# Designing a nanobody against a DUF982 domain-containing protein

Target, a DUF982 domain-containing protein from unclassified Chelativorans: MNEEQSVQSCFETPVRVAARPGKVREIASPQQAFDFLRTCPVQEGPIYESALEACFTATYDDTAVEDAWRGLKAFAKAHGFLA

Starting nanobody, numbered sequentially along its chain: QVQLVESGGGLVQAGGSLRLSCAASGRTISSYSVGWFRQAQGKEREFVATIYRSDGSTYYTNSVKGRFTISRDDATNTVYLQMNSLKPEDTAIYYCAAAPGKYISGLYRVRGYMYWGQGTQVTVSS

All structures and binding outcomes here are computed predictions, and none has been measured.

## Step 1

Would the nanobody with Gly106→Tyr in CDR3 bind more weakly or more strongly than the starting sequence?

Prediction: probably neither; the two are roughly equal.

The glycine only grazes target Tyr60. Tyrosine rests against that residue and hydrogen-bonds to its backbone, yet these additions bring no clear benefit. The starting design remains the parent sequence, the best so far.

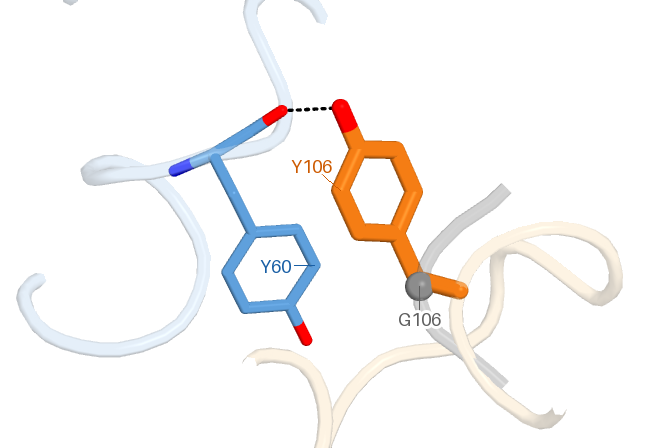
Gly106→Tyr beside target Tyr60, with the old side chain gray, the new one orange and target residues blue. These views use one predicted model apiece and draw its polar contacts as dashes; a bond that most other predictions lack is treated as absent in the text.

## Step 2

Do Tyr103→Arg and Tyr115→Ala, both in CDR3, improve on the parent sequence?

Prediction: no, they are a large step backward.

Binder Tyr103 lies against target Asp61 and Thr63, while binder Tyr115 touches and hydrogen-bonds to target Glu53. The variant cannot be placed reliably, and this step cannot separate the two changes. Both are dropped.

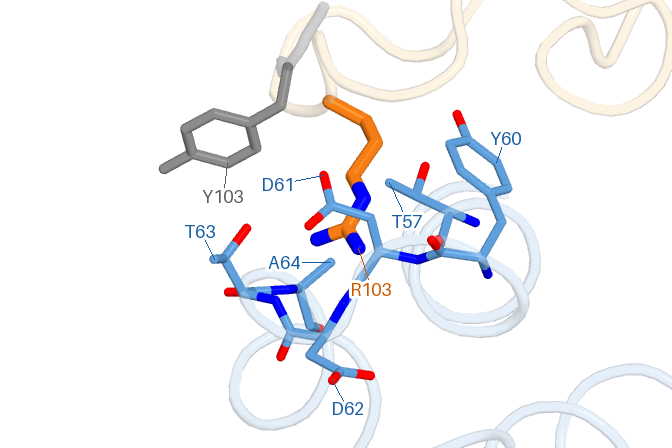
Tyr103→Arg, overlaid on the parent's pose, near target Tyr60, Asp61 and Thr63.

## Step 3

After Tyr115→Ile alone, how well does the nanobody bind?

Prediction: probably less well than before.

Isoleucine is hydrophobic but lacks the ring and hydroxyl that tyrosine offers target Glu53. The pose is uncertain, so the loss of that pairing is only a plausible cause. Tyr115 stays.

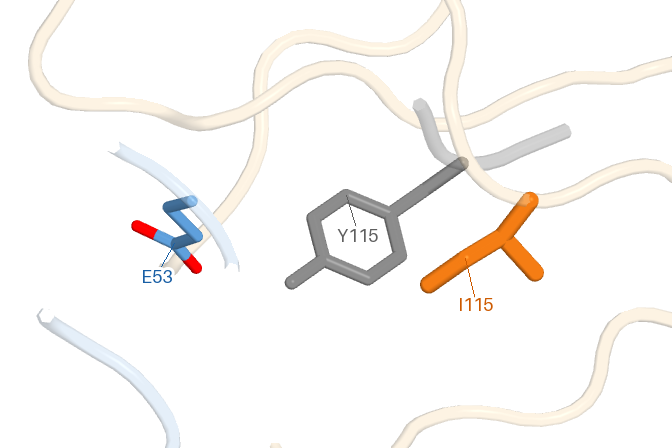
Tyr115→Ile with target Glu53.

## Step 4

Do the CDR3 changes Ala99→Asn and Met114→Leu make this a weaker binder?

Prediction: not weaker; stronger, in fact.

Alanine has no lasting target contact, whereas asparagine's amide hydrogen-bonds to target Tyr60. Leucine keeps methionine's contacts with target Leu52, Glu53 and Phe56 and adds Phe34, suggesting a good fit to this largely hydrophobic patch. Binder Ser105 also gains a hydrogen bond to target Asp61, which binder Tyr103 no longer lies against. Either change could account for the gain, and both enter the parent sequence.

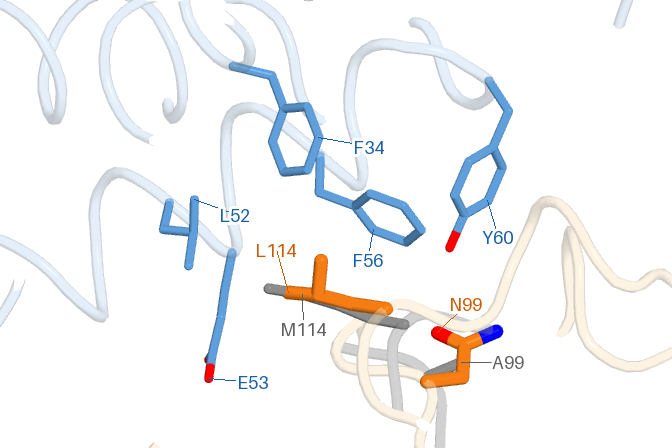
Ala99→Asn and Met114→Leu with target Phe34, Leu52, Glu53, Phe56 and Tyr60.

## Step 5

Would Arg111→Leu in CDR3 compromise the hold on the target?

Prediction: yes, probably severely.

Arginine lies along target Tyr60 and hydrogen-bonds to the backbone of target Thr59. Leucine is shorter and its side chain cannot donate hydrogen bonds, which may explain why no dependable pose emerges. Arg111 stays.

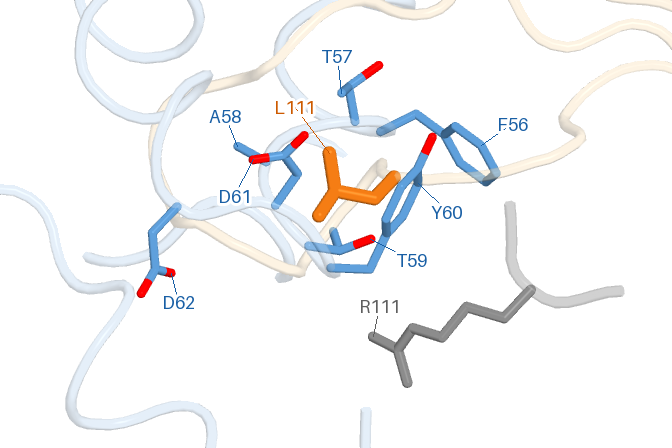
Arg111→Leu, overlaid on the parent's pose, near target Thr59 and Tyr60.

## Step 6

Would Pro100→Arg in CDR3 give weaker or stronger binding than the parent sequence?

Prediction: much weaker, most likely.

Proline sits against target Glu53 and Phe56. An arginine near a glutamate sounds attractive, but the variant has no trustworthy pose. The site may need a compact residue, or the loop may need proline's rigidity. The change is discarded.

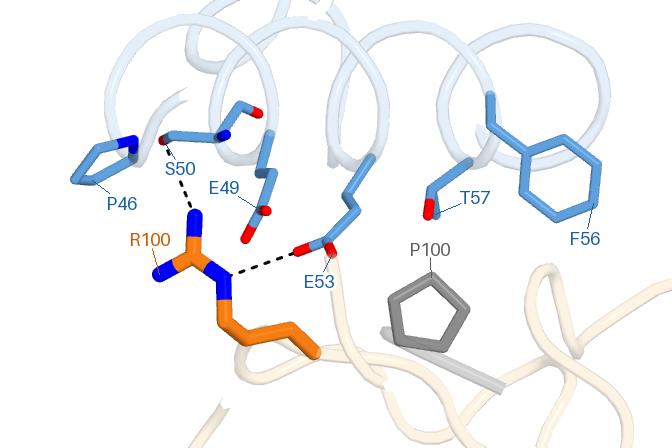
Pro100→Arg near target Glu49, Glu53 and Phe56.

## Step 7

Is Tyr32→Ile in CDR1 an improvement?

Prediction: no, it is a major setback.

Tyrosine leans on target Glu53 and hydrogen-bonds to it, while isoleucine makes no lasting contact. The salt bridge from binder Arg27 to target Glu49 also goes, as does the bond from binder Asn99 to target Tyr60. Binder Tyr103 gains contact with target Ala64 and a hydrogen bond to Asp67, evidently too little to compensate. Tyr32 may steady its neighbors, and it stays.

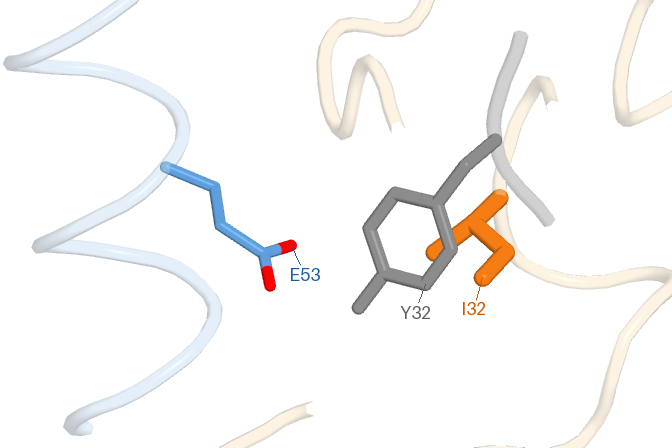
Tyr32→Ile with target Glu53.

## Step 8

After Tyr32→Arg and Pro100→Arg together, how well does the nanobody bind?

Prediction: probably far less well than before.

Both original residues touch target Glu53, and the variant's placement is unreliable. Pro100→Arg is already costly alone, so this says little about arginine at binder position 32, except that it offers no rescue. Neither change is kept.

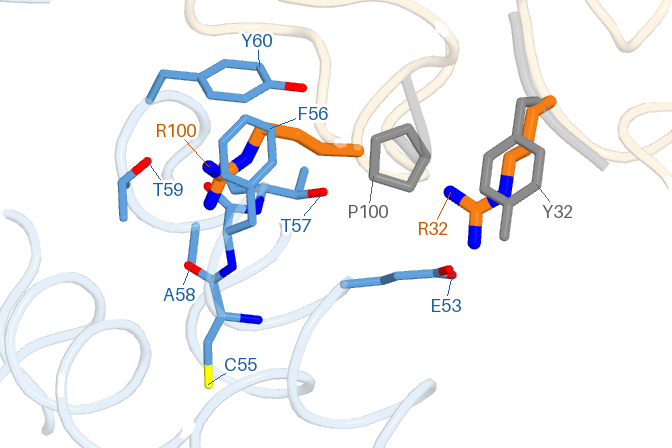
Tyr32→Arg and Pro100→Arg, overlaid on the parent's pose, near target Glu53 and Phe56.

## Step 9

Do Gly112→Ser and Tyr115→Leu in CDR3 make this a weaker binder?

Prediction: yes, a much weaker one.

In the parent sequence, the glycine's backbone hydrogen-bonds to target Tyr60 and the tyrosine pairs with target Glu53. No convincing pose is found for the variant. Losing Tyr115 is a suspect, given step 3, but serine's share is unknown. Both changes are dropped.

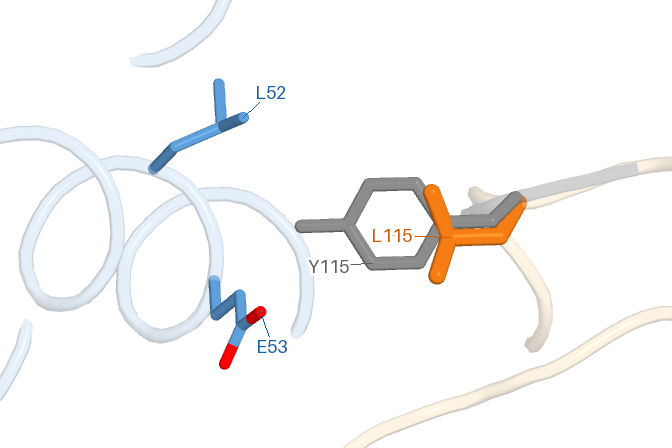
Tyr115→Leu, overlaid on the parent's pose, near target Leu52 and Glu53.

## Step 10

Would Arg27→Tyr in CDR1 compromise the hold on the target?

Prediction: yes, it probably would.

Arginine forms salt bridges with target Glu49 and Glu53. Tyrosine touches and hydrogen-bonds to Glu49 only, and binder Gln1, in the framework, stops resting against that residue. A neutral ring seems a poor substitute for positive charge beside these acids. Arg27 stays.

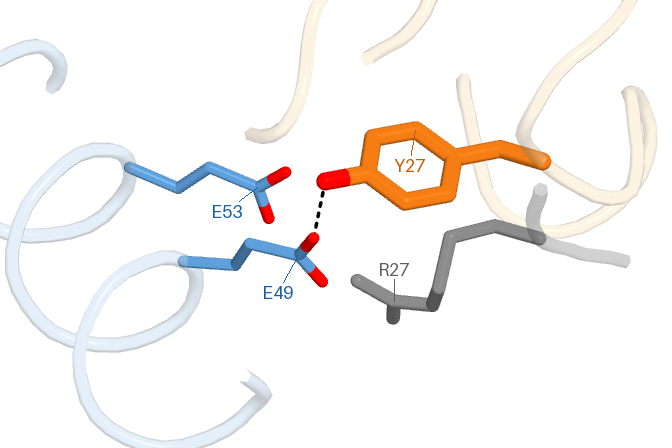
Arg27→Tyr with target Glu49 and Glu53.

## Step 11

Would the Gly112→Val variant bind more weakly or more strongly than the parent sequence?

Prediction: more strongly, most likely.

Glycine's backbone hydrogen bond to target Tyr60 gives way to valine's nonpolar contact with that residue. Binder Arg111 gains a further hydrogen bond to target Thr59, while binder Ser105 loses its bond to target Asp61. A small branched side chain may both cover Tyr60 and settle the neighboring arginine. Val112 joins the parent sequence.

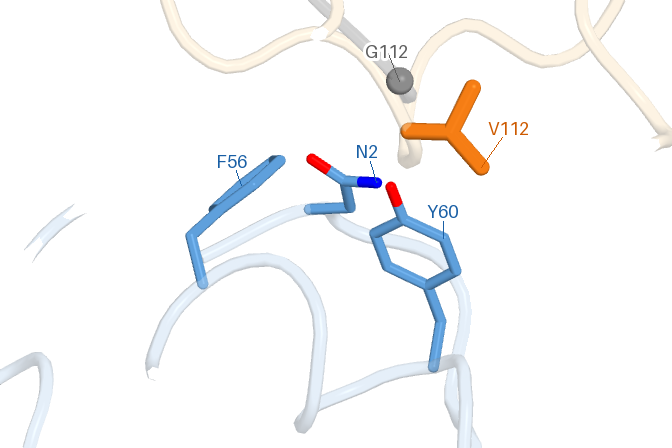
Gly112→Val with target Asn2, Phe56 and Tyr60.

## Step 12

Does Pro100→Tyr improve on the parent sequence?

Prediction: no, it falls far behind.

Tyrosine keeps proline's contact with target Glu53 but loses Phe56, and binder Tyr32 no longer leans on Glu53. Binder Arg111 gains contact with target Thr59, to little avail. As with arginine in step 6, a large residue seems ill-suited here. Pro100 stays.

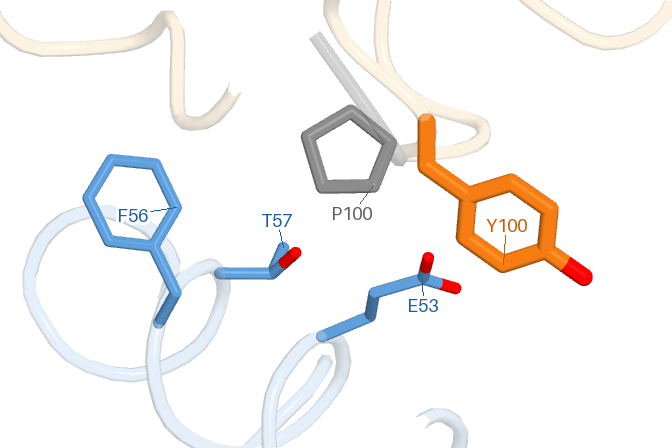
Pro100→Tyr with target Glu53, Phe56 and Thr57.

## Step 13

After Gly106→Leu, how well does the nanobody bind?

Prediction: probably less well than before.

The glycine has no lasting target contact. Leucine meets target Leu52, Glu53 and Phe56, but the nanobody is docked differently. In the parent sequence binder Leu114 already covers that patch, so the new contacts probably replace an arrangement instead of adding to it. Gly106 stays.

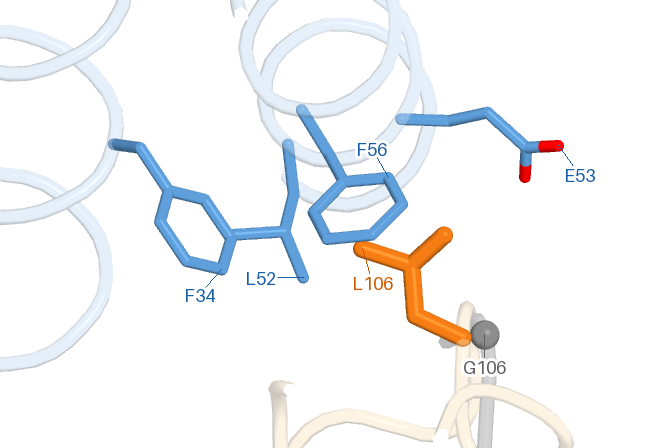
Gly106→Leu, with the parent overlaid on the new pose, near target Phe34, Leu52, Glu53 and Phe56.

## Step 14

Do Arg109→His and Tyr113→Trp in CDR3 make this a weaker binder?

Prediction: yes, a weaker one.

Neither residue at binder position 109 holds the target, and either ring at 113 only brushes target Phe56. However, binder Arg111 loses its hydrogen bonds to target Thr59 and its contact with Tyr60. One or both changes may disturb the loop indirectly, and neither is kept.

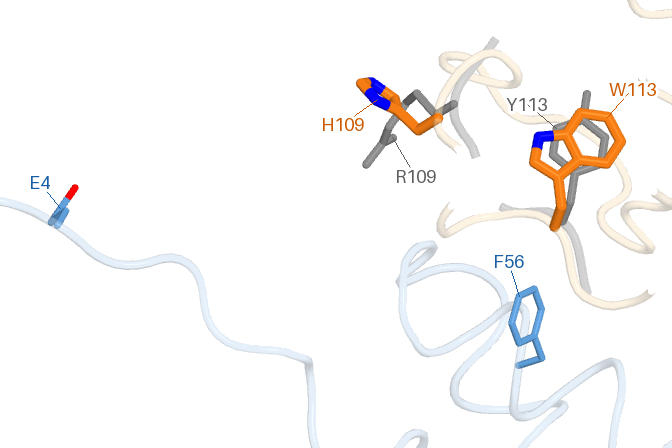
Arg109→His and Tyr113→Trp with target Glu4 and Phe56.

## Step 15

Would Tyr115→Arg compromise the hold on the target?

Prediction: yes, most likely.

Arginine could in principle form a salt bridge with target Glu53. Instead it gives up tyrosine's contact and hydrogen bond there and merely skims target Leu52. Together with step 3, this suggests that tyrosine's shape and hydroxyl matter more than hydrophobicity or charge alone. Tyr115 stays.

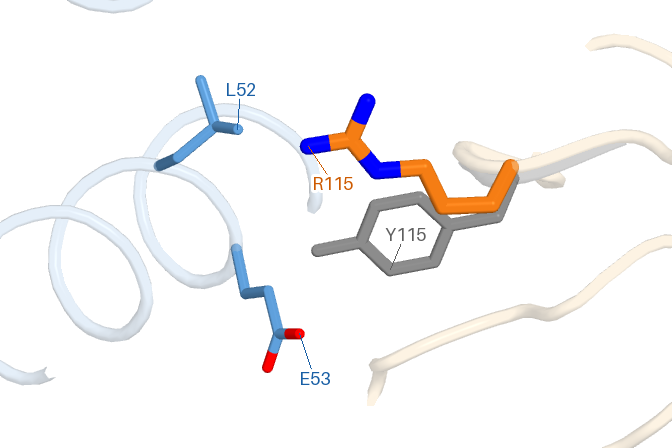
Tyr115→Arg with target Leu52 and Glu53.

## Step 16

Would Tyr32→Asn with Val112→Met bind more weakly or more strongly than the parent sequence?

Prediction: far more weakly, most likely.

Asparagine loses tyrosine's hold on target Glu53. Methionine still touches target Tyr60, as valine does, but binder Arg111 lets go of target Thr59 and Tyr60. The loss at position 32 echoes step 7, though neither change is isolated here. Both are dropped.

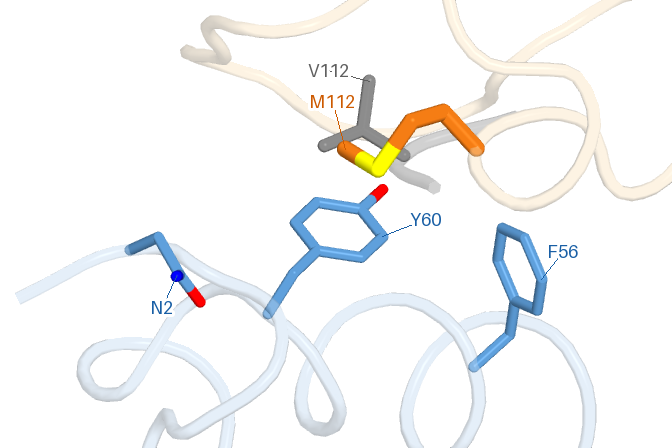
Val112→Met with target Asn2, Phe56 and Tyr60.

## Step 17

Is Tyr103→Arg on its own an improvement?

Prediction: yes, it is.

By now the tyrosine only grazes target Asp61, whereas arginine settles against target Thr63. Positive charge may suit this acidic neighborhood, although no salt bridge appears. The result points to Tyr115→Ala as the likelier problem in step 2, though the parent sequence has changed since. Arg103 is carried forward.

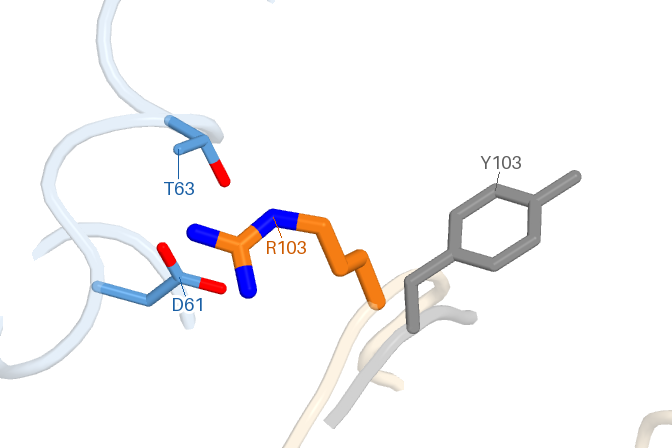
Tyr103→Arg with target Asp61 and Thr63.

## Step 18

After Arg27→Tyr in this updated parent sequence, how well does the nanobody bind?

Prediction: probably less well than before.

The salt bridges to target Glu49 and Glu53 disappear, and this time tyrosine finds no lasting contact. Binder Gln1 again stops resting against Glu49. The same outcome in two backgrounds strengthens the case for positive charge here, and Arg27 stays.

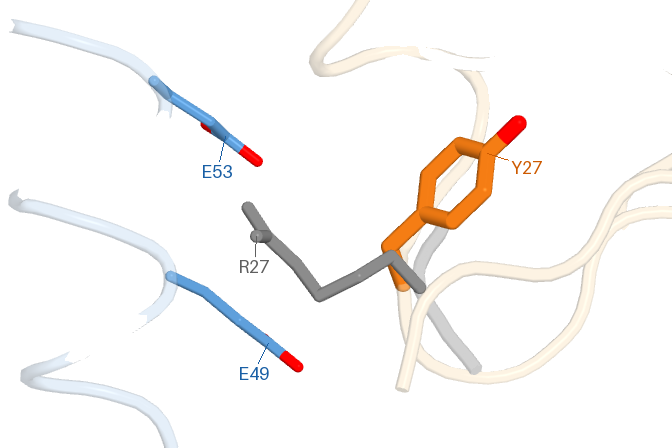
Arg27→Tyr with target Glu49 and Glu53.

## What this target wants

The best design carries Ala99→Asn, Tyr103→Arg, Gly112→Val and Met114→Leu. It is predicted to bind far better than the start, with a confidently modelled interface.

Final sequence: QVQLVESGGGLVQAGGSLRLSCAASGRTISSYSVGWFRQAQGKEREFVATIYRSDGSTYYTNSVKGRFTISRDDATNTVYLQMNSLKPEDTAIYYCAANPGKRISGLYRVRVYLYWGQGTQVTVSS

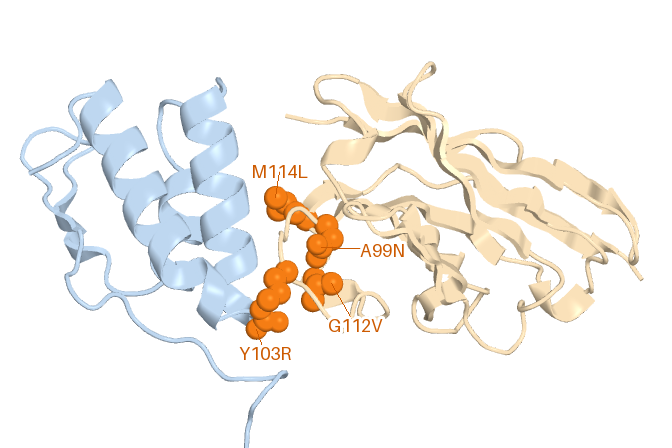
The final complex, with the target pale blue, the nanobody pale orange and the side chains that differ from the start as orange spheres.

At the target's helical Glu49 and Glu53, the predictions favor a positive charge from binder Arg27, with Tyr32 and Tyr115 offering rings and hydroxyls to Glu53. Compact Pro100 suits target Glu53 and Phe56, and hydrophobic Leu114 also reaches target Phe34 and Leu52.

Around target Thr59 and Tyr60, they favor the long, hydrogen-bonding binder Arg111, a small nonpolar Val112 and the amide of Asn99, though Asn99 and Leu114 are only tested together. Binder Arg103 is preferred to tyrosine beside target Thr63.

The predictions argue against bulk at binder position 100, replacing Tyr32 or Tyr115, removing the arginine at 27 or 111, and loop changes that dislodge Arg111. Larger residues at 106 bring no predicted gain, even when they add contacts.